Biochemist: Which surface does our nanobody cover on the target, a BlaI/MecI/CopY family transcriptional regulator from Dubosiella?

The target is MKILTGREFEVMKVIWDANKSLSAGEIQNKLPDLSIYSVQQVLRKLLKDGFVYIEKSKIQVKALTRFFAPVIKESDYVHSFISPQSSFEIASWLIQETQDKEAIQRIEKLIREKKKEWESLDE

The starting nanobody is EVQLVESGGGLVQPGGSLRLSCAASGSLKNILFEAWYRQAPGKGRELVAGIRRDGDTHYADSVKGRFTISRDNAKNTLYLQMNSLRPEDTAVYYCAFYEWDKSRGKIYKYWGQGTLVTVSS

Structure prediction before any mutation:
Amino acid sequence: MKILTGREFEVMKVIWDANKSLSAGEIQNKLPDLSIYSVQQVLRKLLKDGFVYIEKSKIQVKALTRFFAPVIKESDYVHSFISPQSSFEIASWLIQETQDKEAIQRIEKLIREKKKEWESLDE
Amino acid sequence: EVQLVESGGGLVQPGGSLRLSCAASGSLKNILFEAWYRQAPGKGRELVAGIRRDGDTHYADSVKGRFTISRDNAKNTLYLQMNSLRPEDTAVYYCAFYEWDKSRGKIYKYWGQGTLVTVSS
């Protein structure tokens, strides 16, 4: 997957951390060191490159306001750069270090579901 | 050469139901996001529903509770179940797929040709 520039990553991180689609103004509010113009240019590039999509548009004060949502999750972006071996090492490290019992239960459920899938193929 | 073909559109009475299908021809790998858009006459194209790789779904406010997006990975097909249809749902419906092409390092967006849904008495 394309490597995001520093500014592109900052914009994507704001979008990934949001639980809703965001306008350019809402993104800029979280990135005060960037102008609204810079945020809009980054969003145009991210839209062209397929990292975001326009989830909705609203007319606000004589102008069309677009709201952006991510096409990919942050985990999809990171995973695209790491090898299968590194992915295994990261997963193993997370399991060994986590103190979140609910996360372990969710991982265990995924393992059980995968084993069931393999059983249906092994007939 | 991926091609998307929508089907299931047609004329239906208010309160009726339709199920749209979007079949992909060709090998689809690394699908990131699948969505239904619609475009009514004289209006811009708007998102109706979307589904991410992990199954997370999103719906336009105007269709929540009436429409359901789903995917059959075995058939490589995206669906939109449309219930309690209203005249304002009349539009051409398009499917869209976002695919990550590992060999080119790019995300590509594919559009279908559209299927007409008319909701009228």

Structural biologist: It covers a patch around target Y53, V71 and I72, bordered by charged E55, K73 and D76, and reaches the N-terminus. Numbering runs sequentially along each chain, without an antibody scheme. All structures and binding effects here are predictions, not experimental findings.

Biochemist: Would swapping the starting nanobody for its D56S, I107R variant improve our hit?

Structural biologist: No, a large setback is predicted. Binder D56 gives up a salt bridge to target K73, while I107, which rests against target G50 and F51, becomes charged. Either could hurt, but the variant has no reliable pose to inspect.

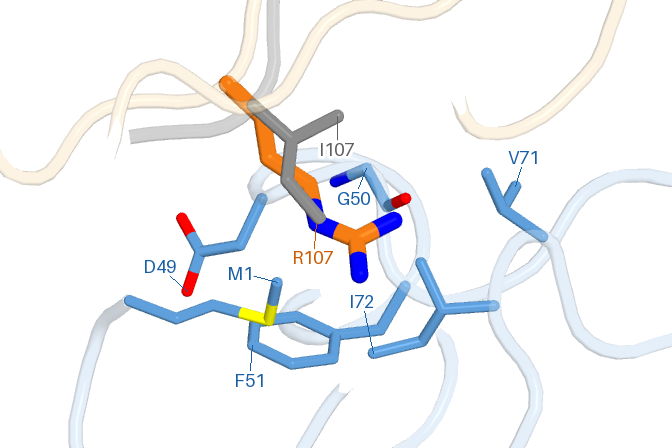
I107R is overlaid on the earlier pose near target G50 and F51, with the old side chain gray, the new one orange and target residues blue. Throughout, dashed lines are the polar contacts of just the one model drawn; some don't hold up in repeat predictions, and the text doesn't count them.

Biochemist: What is the binding consequence of F33N?

Structural biologist: Essentially unaltered binding is expected, so we keep F33. This CDR1 ring lies against target Y53, whereas asparagine meets V71 in a shifted pose. New contacts, including binder H58 against Y53, may compensate.

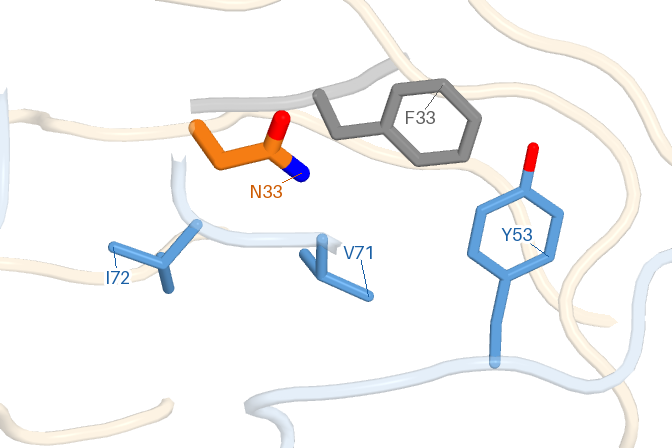
F33N is shown with target Y53, V71 and I72.

Biochemist: Which way do R52H and Y98L shift affinity?

Structural biologist: Downward, in the prediction. Binder position 52 trades a hydrogen bond to target P70's backbone for one to D76, and the pose moves. In CDR3, leucine only grazes target V71, suggesting it cannot replace tyrosine's broad packing surface.

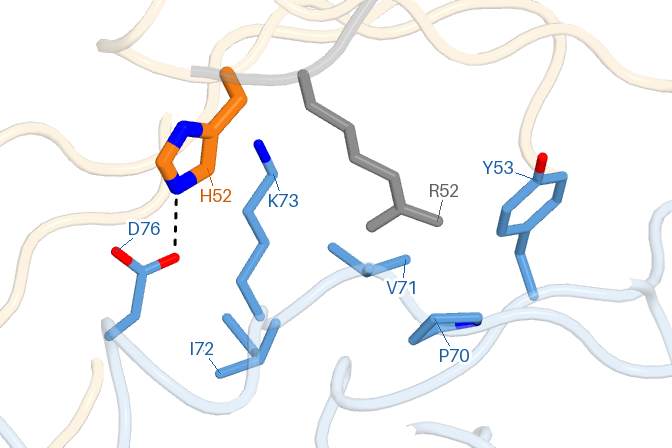
R52H is shown with target P70, K73 and D76.

Biochemist: Gain, loss or no change from R52H with G105R?

Structural biologist: No real change is predicted, so neither is adopted. Histidine preserves the bond to target P70 here. Binder position 105 still bonds to target K2 through its backbone, which needs no particular side chain.

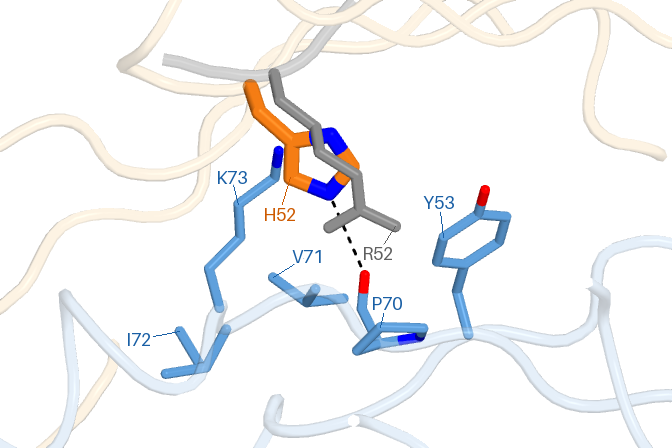
R52H is shown with target P70, V71 and K73.

Biochemist: Would R52I, D56W and I107R improve on the running best?

Structural biologist: No, they are a large computed setback, with no dependable pose. The hydrophobic CDR2 replacements cannot reproduce the polar links to target P70 and K73, and arginine again replaces a nonpolar contact with F51.

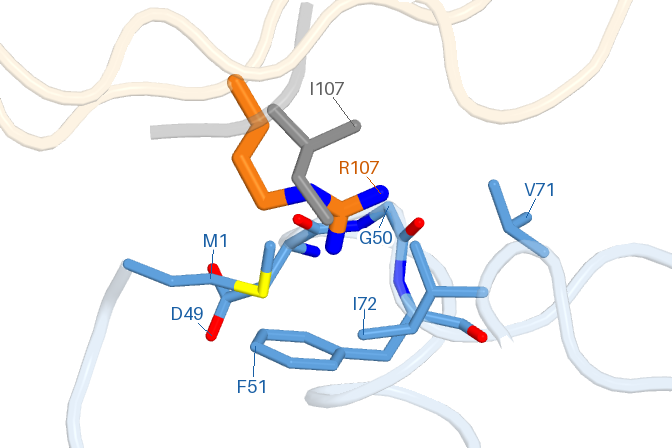
I107R is overlaid on the earlier pose near target G50, F51 and I72.

Biochemist: How would you summarise Y98E with W100S?

Structural biologist: Reduced binding is predicted, and the pose is uncertain. Binder Y98 covers target V71, and W100 lies against M1 and S80. Removing both rings probably strips CDR3 of useful packing.

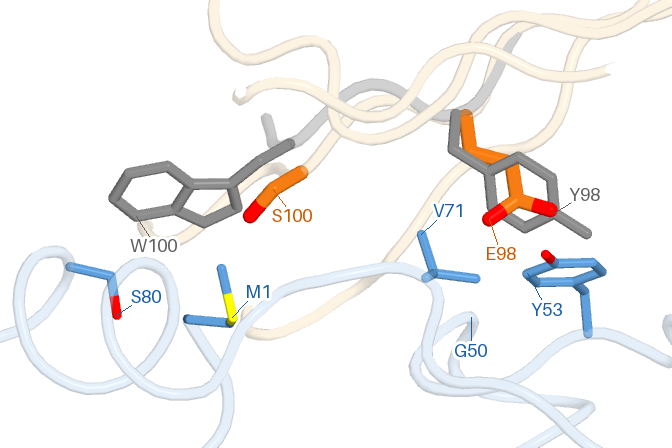
Y98E and W100S are overlaid on the earlier pose near target M1, V71 and S80.

Biochemist: Where does affinity go with R52S and D54R?

Structural biologist: Sharply downward in the model, without a trustworthy pose. Binder D54 pairs with target K73, so reversing its charge may cause repulsion. Serine may also be too short to reach target P70.

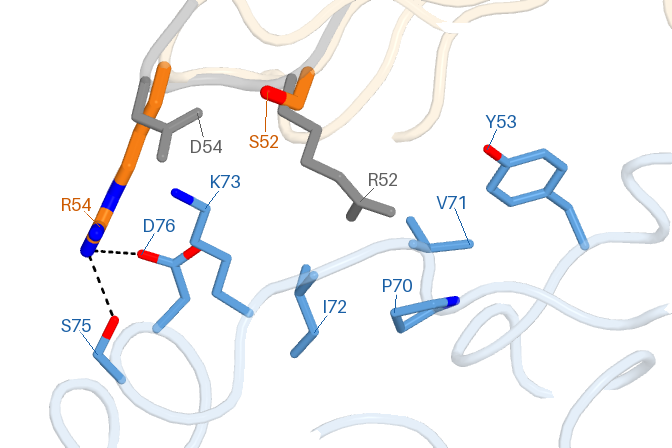
R52S and D54R are shown with target P70, K73 and D76.

Biochemist: Gain, loss or neither from L32F and G105L?

Structural biologist: Neither, by prediction, so the start remains the running best. Phenylalanine keeps target I72 and adds D76, while leucine exchanges the K2 backbone bond for packing against M1, I3 and F81. Binder R53 loses its salt bridge to D76, perhaps offsetting the added packing.

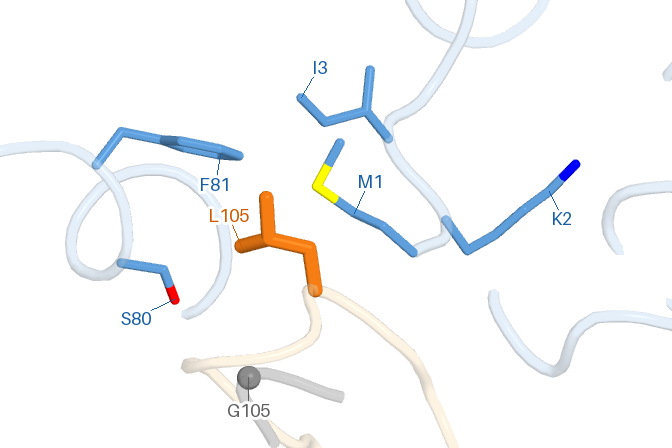
G105L is shown near target M1, I3 and F81, with the old binder overlaid on the new pose.

Biochemist: Would switching to H58R with W100Y improve our hit?

Structural biologist: Yes, a predicted improvement, and this becomes the running best. Binder H58 only brushes target Y53 and E55, but the longer, positive arginine forms a salt bridge with E55. Tyrosine retains packing against target M1 and hydrogen-bonds to its backbone, though the S80 contact goes. Either mutation could supply the benefit.

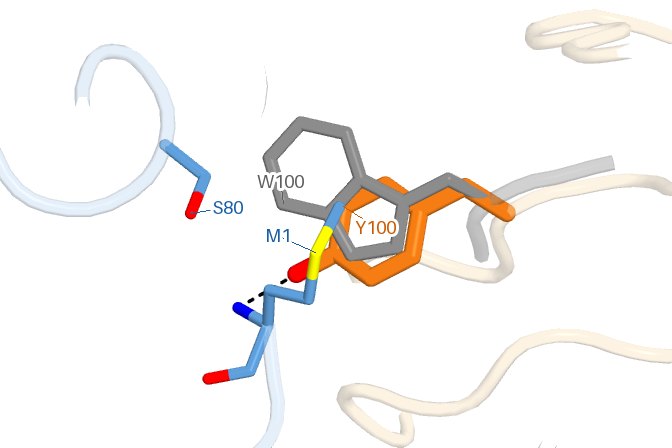
W100Y is shown with target M1 and S80.

Biochemist: From there, what do R58Y and Y100R do to binding?

Structural biologist: Predicted binding falls greatly, and no pose is convincing. Tyrosine lacks the charge to pair with target E55, and arginine may suit nonpolar M1 less well than a ring does.

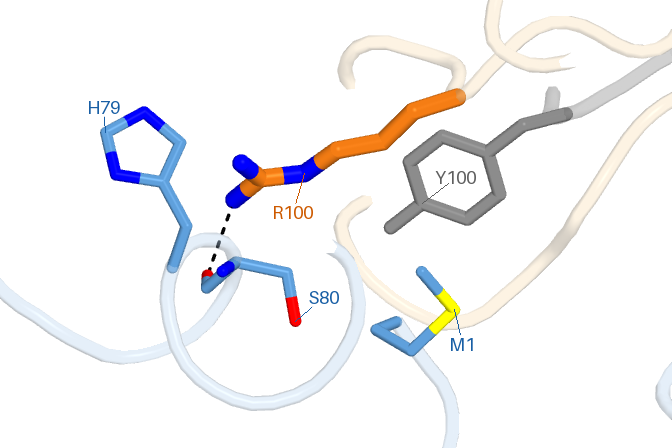
Y100R is shown with target M1, H79 and S80.

Biochemist: In which direction does I107V move affinity?

Structural biologist: Downward, the model says. Valine, one carbon smaller, still touches target G50 and even adds I72, so the contacts don't explain the drop.

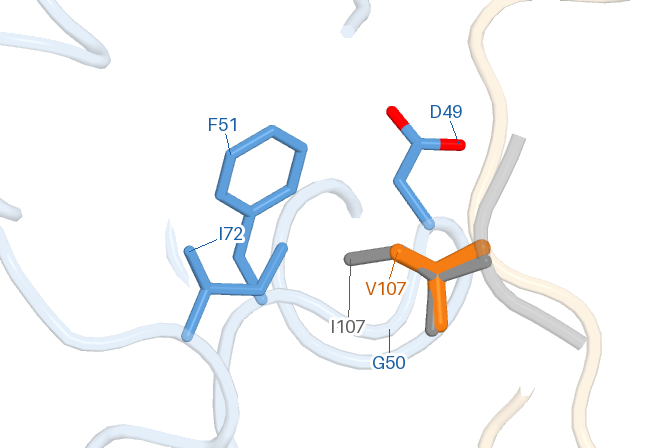
I107V is shown with target G50, F51 and I72.

Biochemist: Gain, loss or no change from G105V?

Structural biologist: No appreciable change is expected, and glycine stays. Packing against target M1 replaces the backbone bond to K2, apparently an even trade.

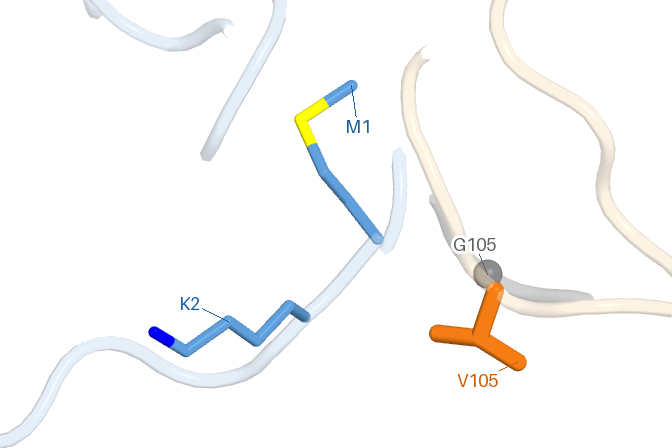
G105V is shown with target M1 and K2.

Biochemist: Would D56Y with Y100Q make a better hit?

Structural biologist: No, it is a large predicted setback, with an unresolved pose. Binder D56 has no stable contact in the running best, whereas Y100 both touches and hydrogen-bonds to target M1. That casts suspicion on losing the ring, though this step doesn't isolate it.

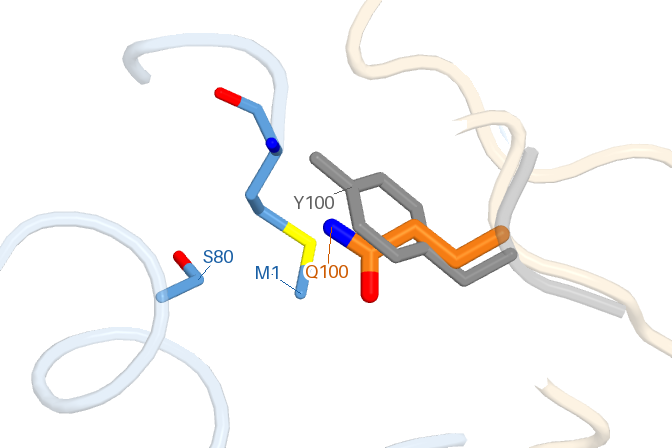
Y100Q is shown with target M1 and S80.

Biochemist: What is the consequence of I31V, R52H and K102R together?

Structural biologist: Enhanced binding is predicted, and all three carry forward. Binder position 52 trades its bond to target P70 for packing against K73, and binder D56 regains its K73 salt bridge, although L32 loosens from target I72. Binder positions 31 and 102 make no lasting contact before or after. The changes around K73 may help, but R52H brings no gain in its earlier combinations, so credit stays with the trio.

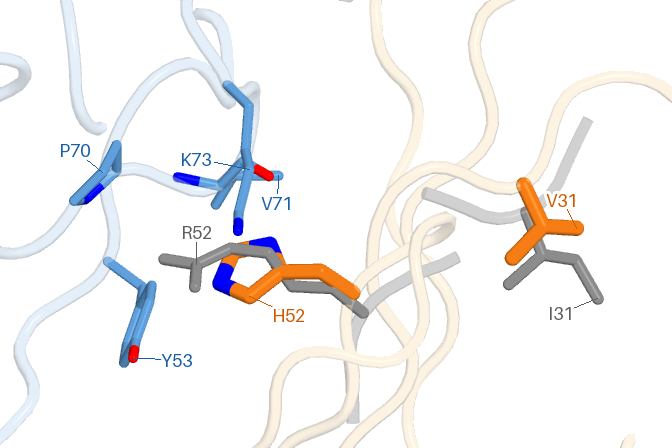
R52H and I31V are shown with target P70, V71 and K73.

Biochemist: Which way does affinity move with D54E, R58N and G105E?

Structural biologist: It is expected to drop. The longer E54 still touches target K73 but loses the salt bridge and approaches negative D76, probably unfavorably. Binder N58 hydrogen-bonds to target Y53 and E55, which R58 only skims in the running best. Binder E105 swaps the bond to target K2 for contact with M1.

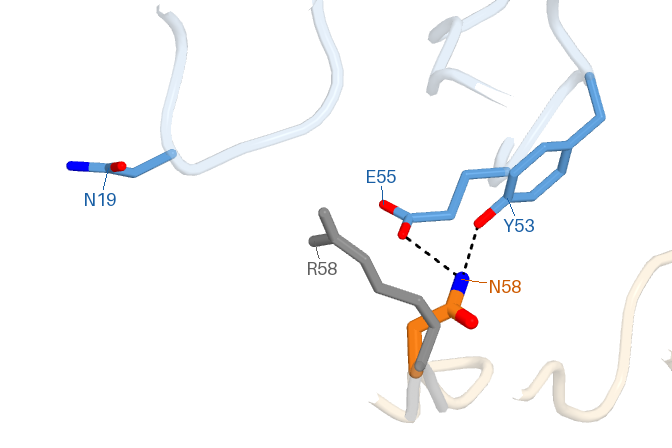
R58N is shown with target Y53 and E55.

Biochemist: Gain, loss or no change from L32R, F33W and R58N?

Structural biologist: A large predicted loss. Binder R32 gains a salt bridge to target D76, position 33 moves from Y53 to V71, and N58 bonds to Y53. But the pose shifts, separating binder L47 from target E55 and breaking R53's bridge to D76 and Y100's bond to M1. Those losses may outweigh the additions.

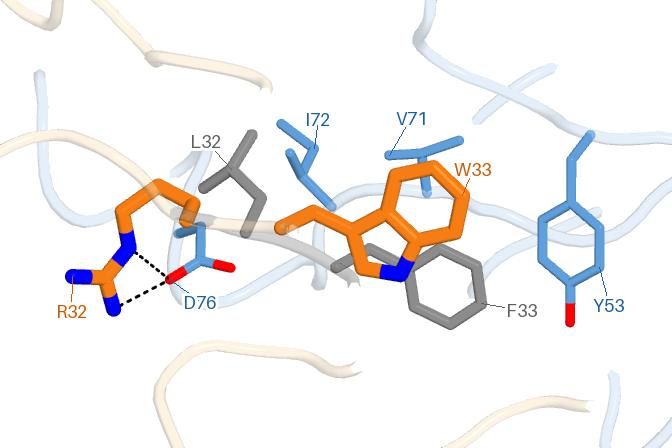
L32R and F33W are shown with target Y53, V71 and D76.

Biochemist: Would F33L, D56W and Y98N improve on the running best?

Structural biologist: No, the prediction is a severe setback with no credible pose. The binder loses rings against target Y53, G50 and V71, along with an acid facing K73, plausibly weakening both packing and charge pairing.

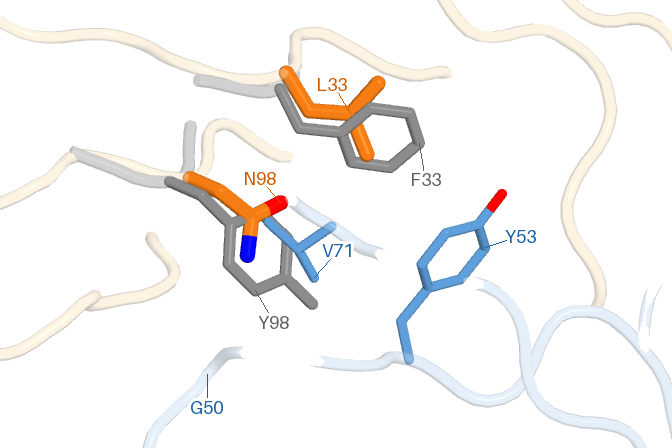
F33L and Y98N are shown with target G50, Y53 and V71.

Biochemist: What does L32H do to binding?

Structural biologist: It enhances predicted binding and is kept. Leucine makes only glancing contact with target V71, I72 and D76, whereas histidine settles against I72 and D76. Binder I107 also reaches I72. A flat, polar ring may suit this boundary between hydrophobic and acidic surface.

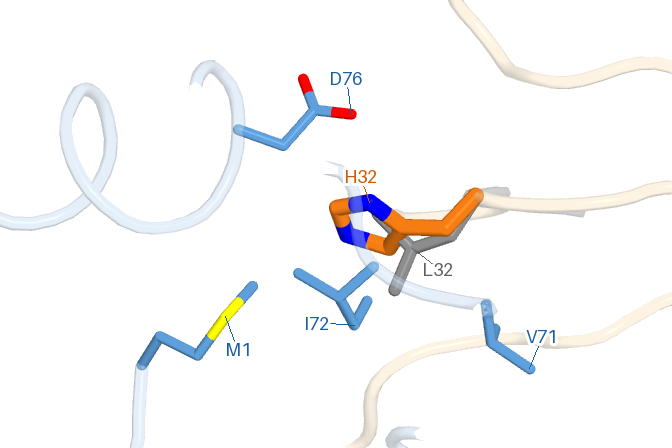
L32H is shown with target V71, I72 and D76.

Biochemist: Which design is best overall?

Structural biologist: The one carrying I31V, L32H, R52H, H58R, W100Y and K102R. Its predicted binding is far better than the start's, with moderate confidence in the interface.

Its sequence is EVQLVESGGGLVQPGGSLRLSCAASGSLKNVHFEAWYRQAPGKGRELVAGIHRDGDTRYADSVKGRFTISRDNAKNTLYLQMNSLRPEDTAVYYCAFYEYDRSRGKIYKYWGQGTLVTVSS

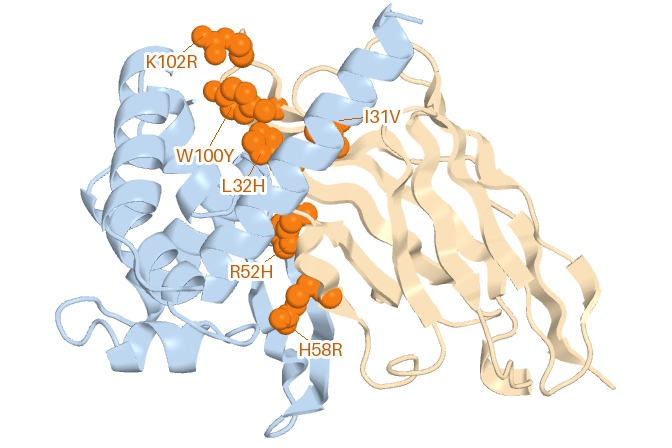
The final complex shows the target in pale blue, the binder in pale orange and side chains that differ from the start as orange spheres.

Biochemist: So what does this target want from a binder?

Structural biologist: The predictions favor hydrophobic packing bordered by matched charges. That means aromatic F33, Y98 and Y100 against target Y53, V71 and M1 respectively, framework L47 beside Y53, and isoleucine at 107 against G50, F51 and I72. Around these, they favor acidic D54 and D56 with H52 at target K73, positive R58 opposite E55, and H32 against I72 and D76.

Binder position 105 appears fairly tolerant. The predictions argue against shortening I107 and, less certainly because those mutations come in combinations, against charging position 107, removing the CDR3 rings at 98 and 100, or replacing the aspartates facing target K73.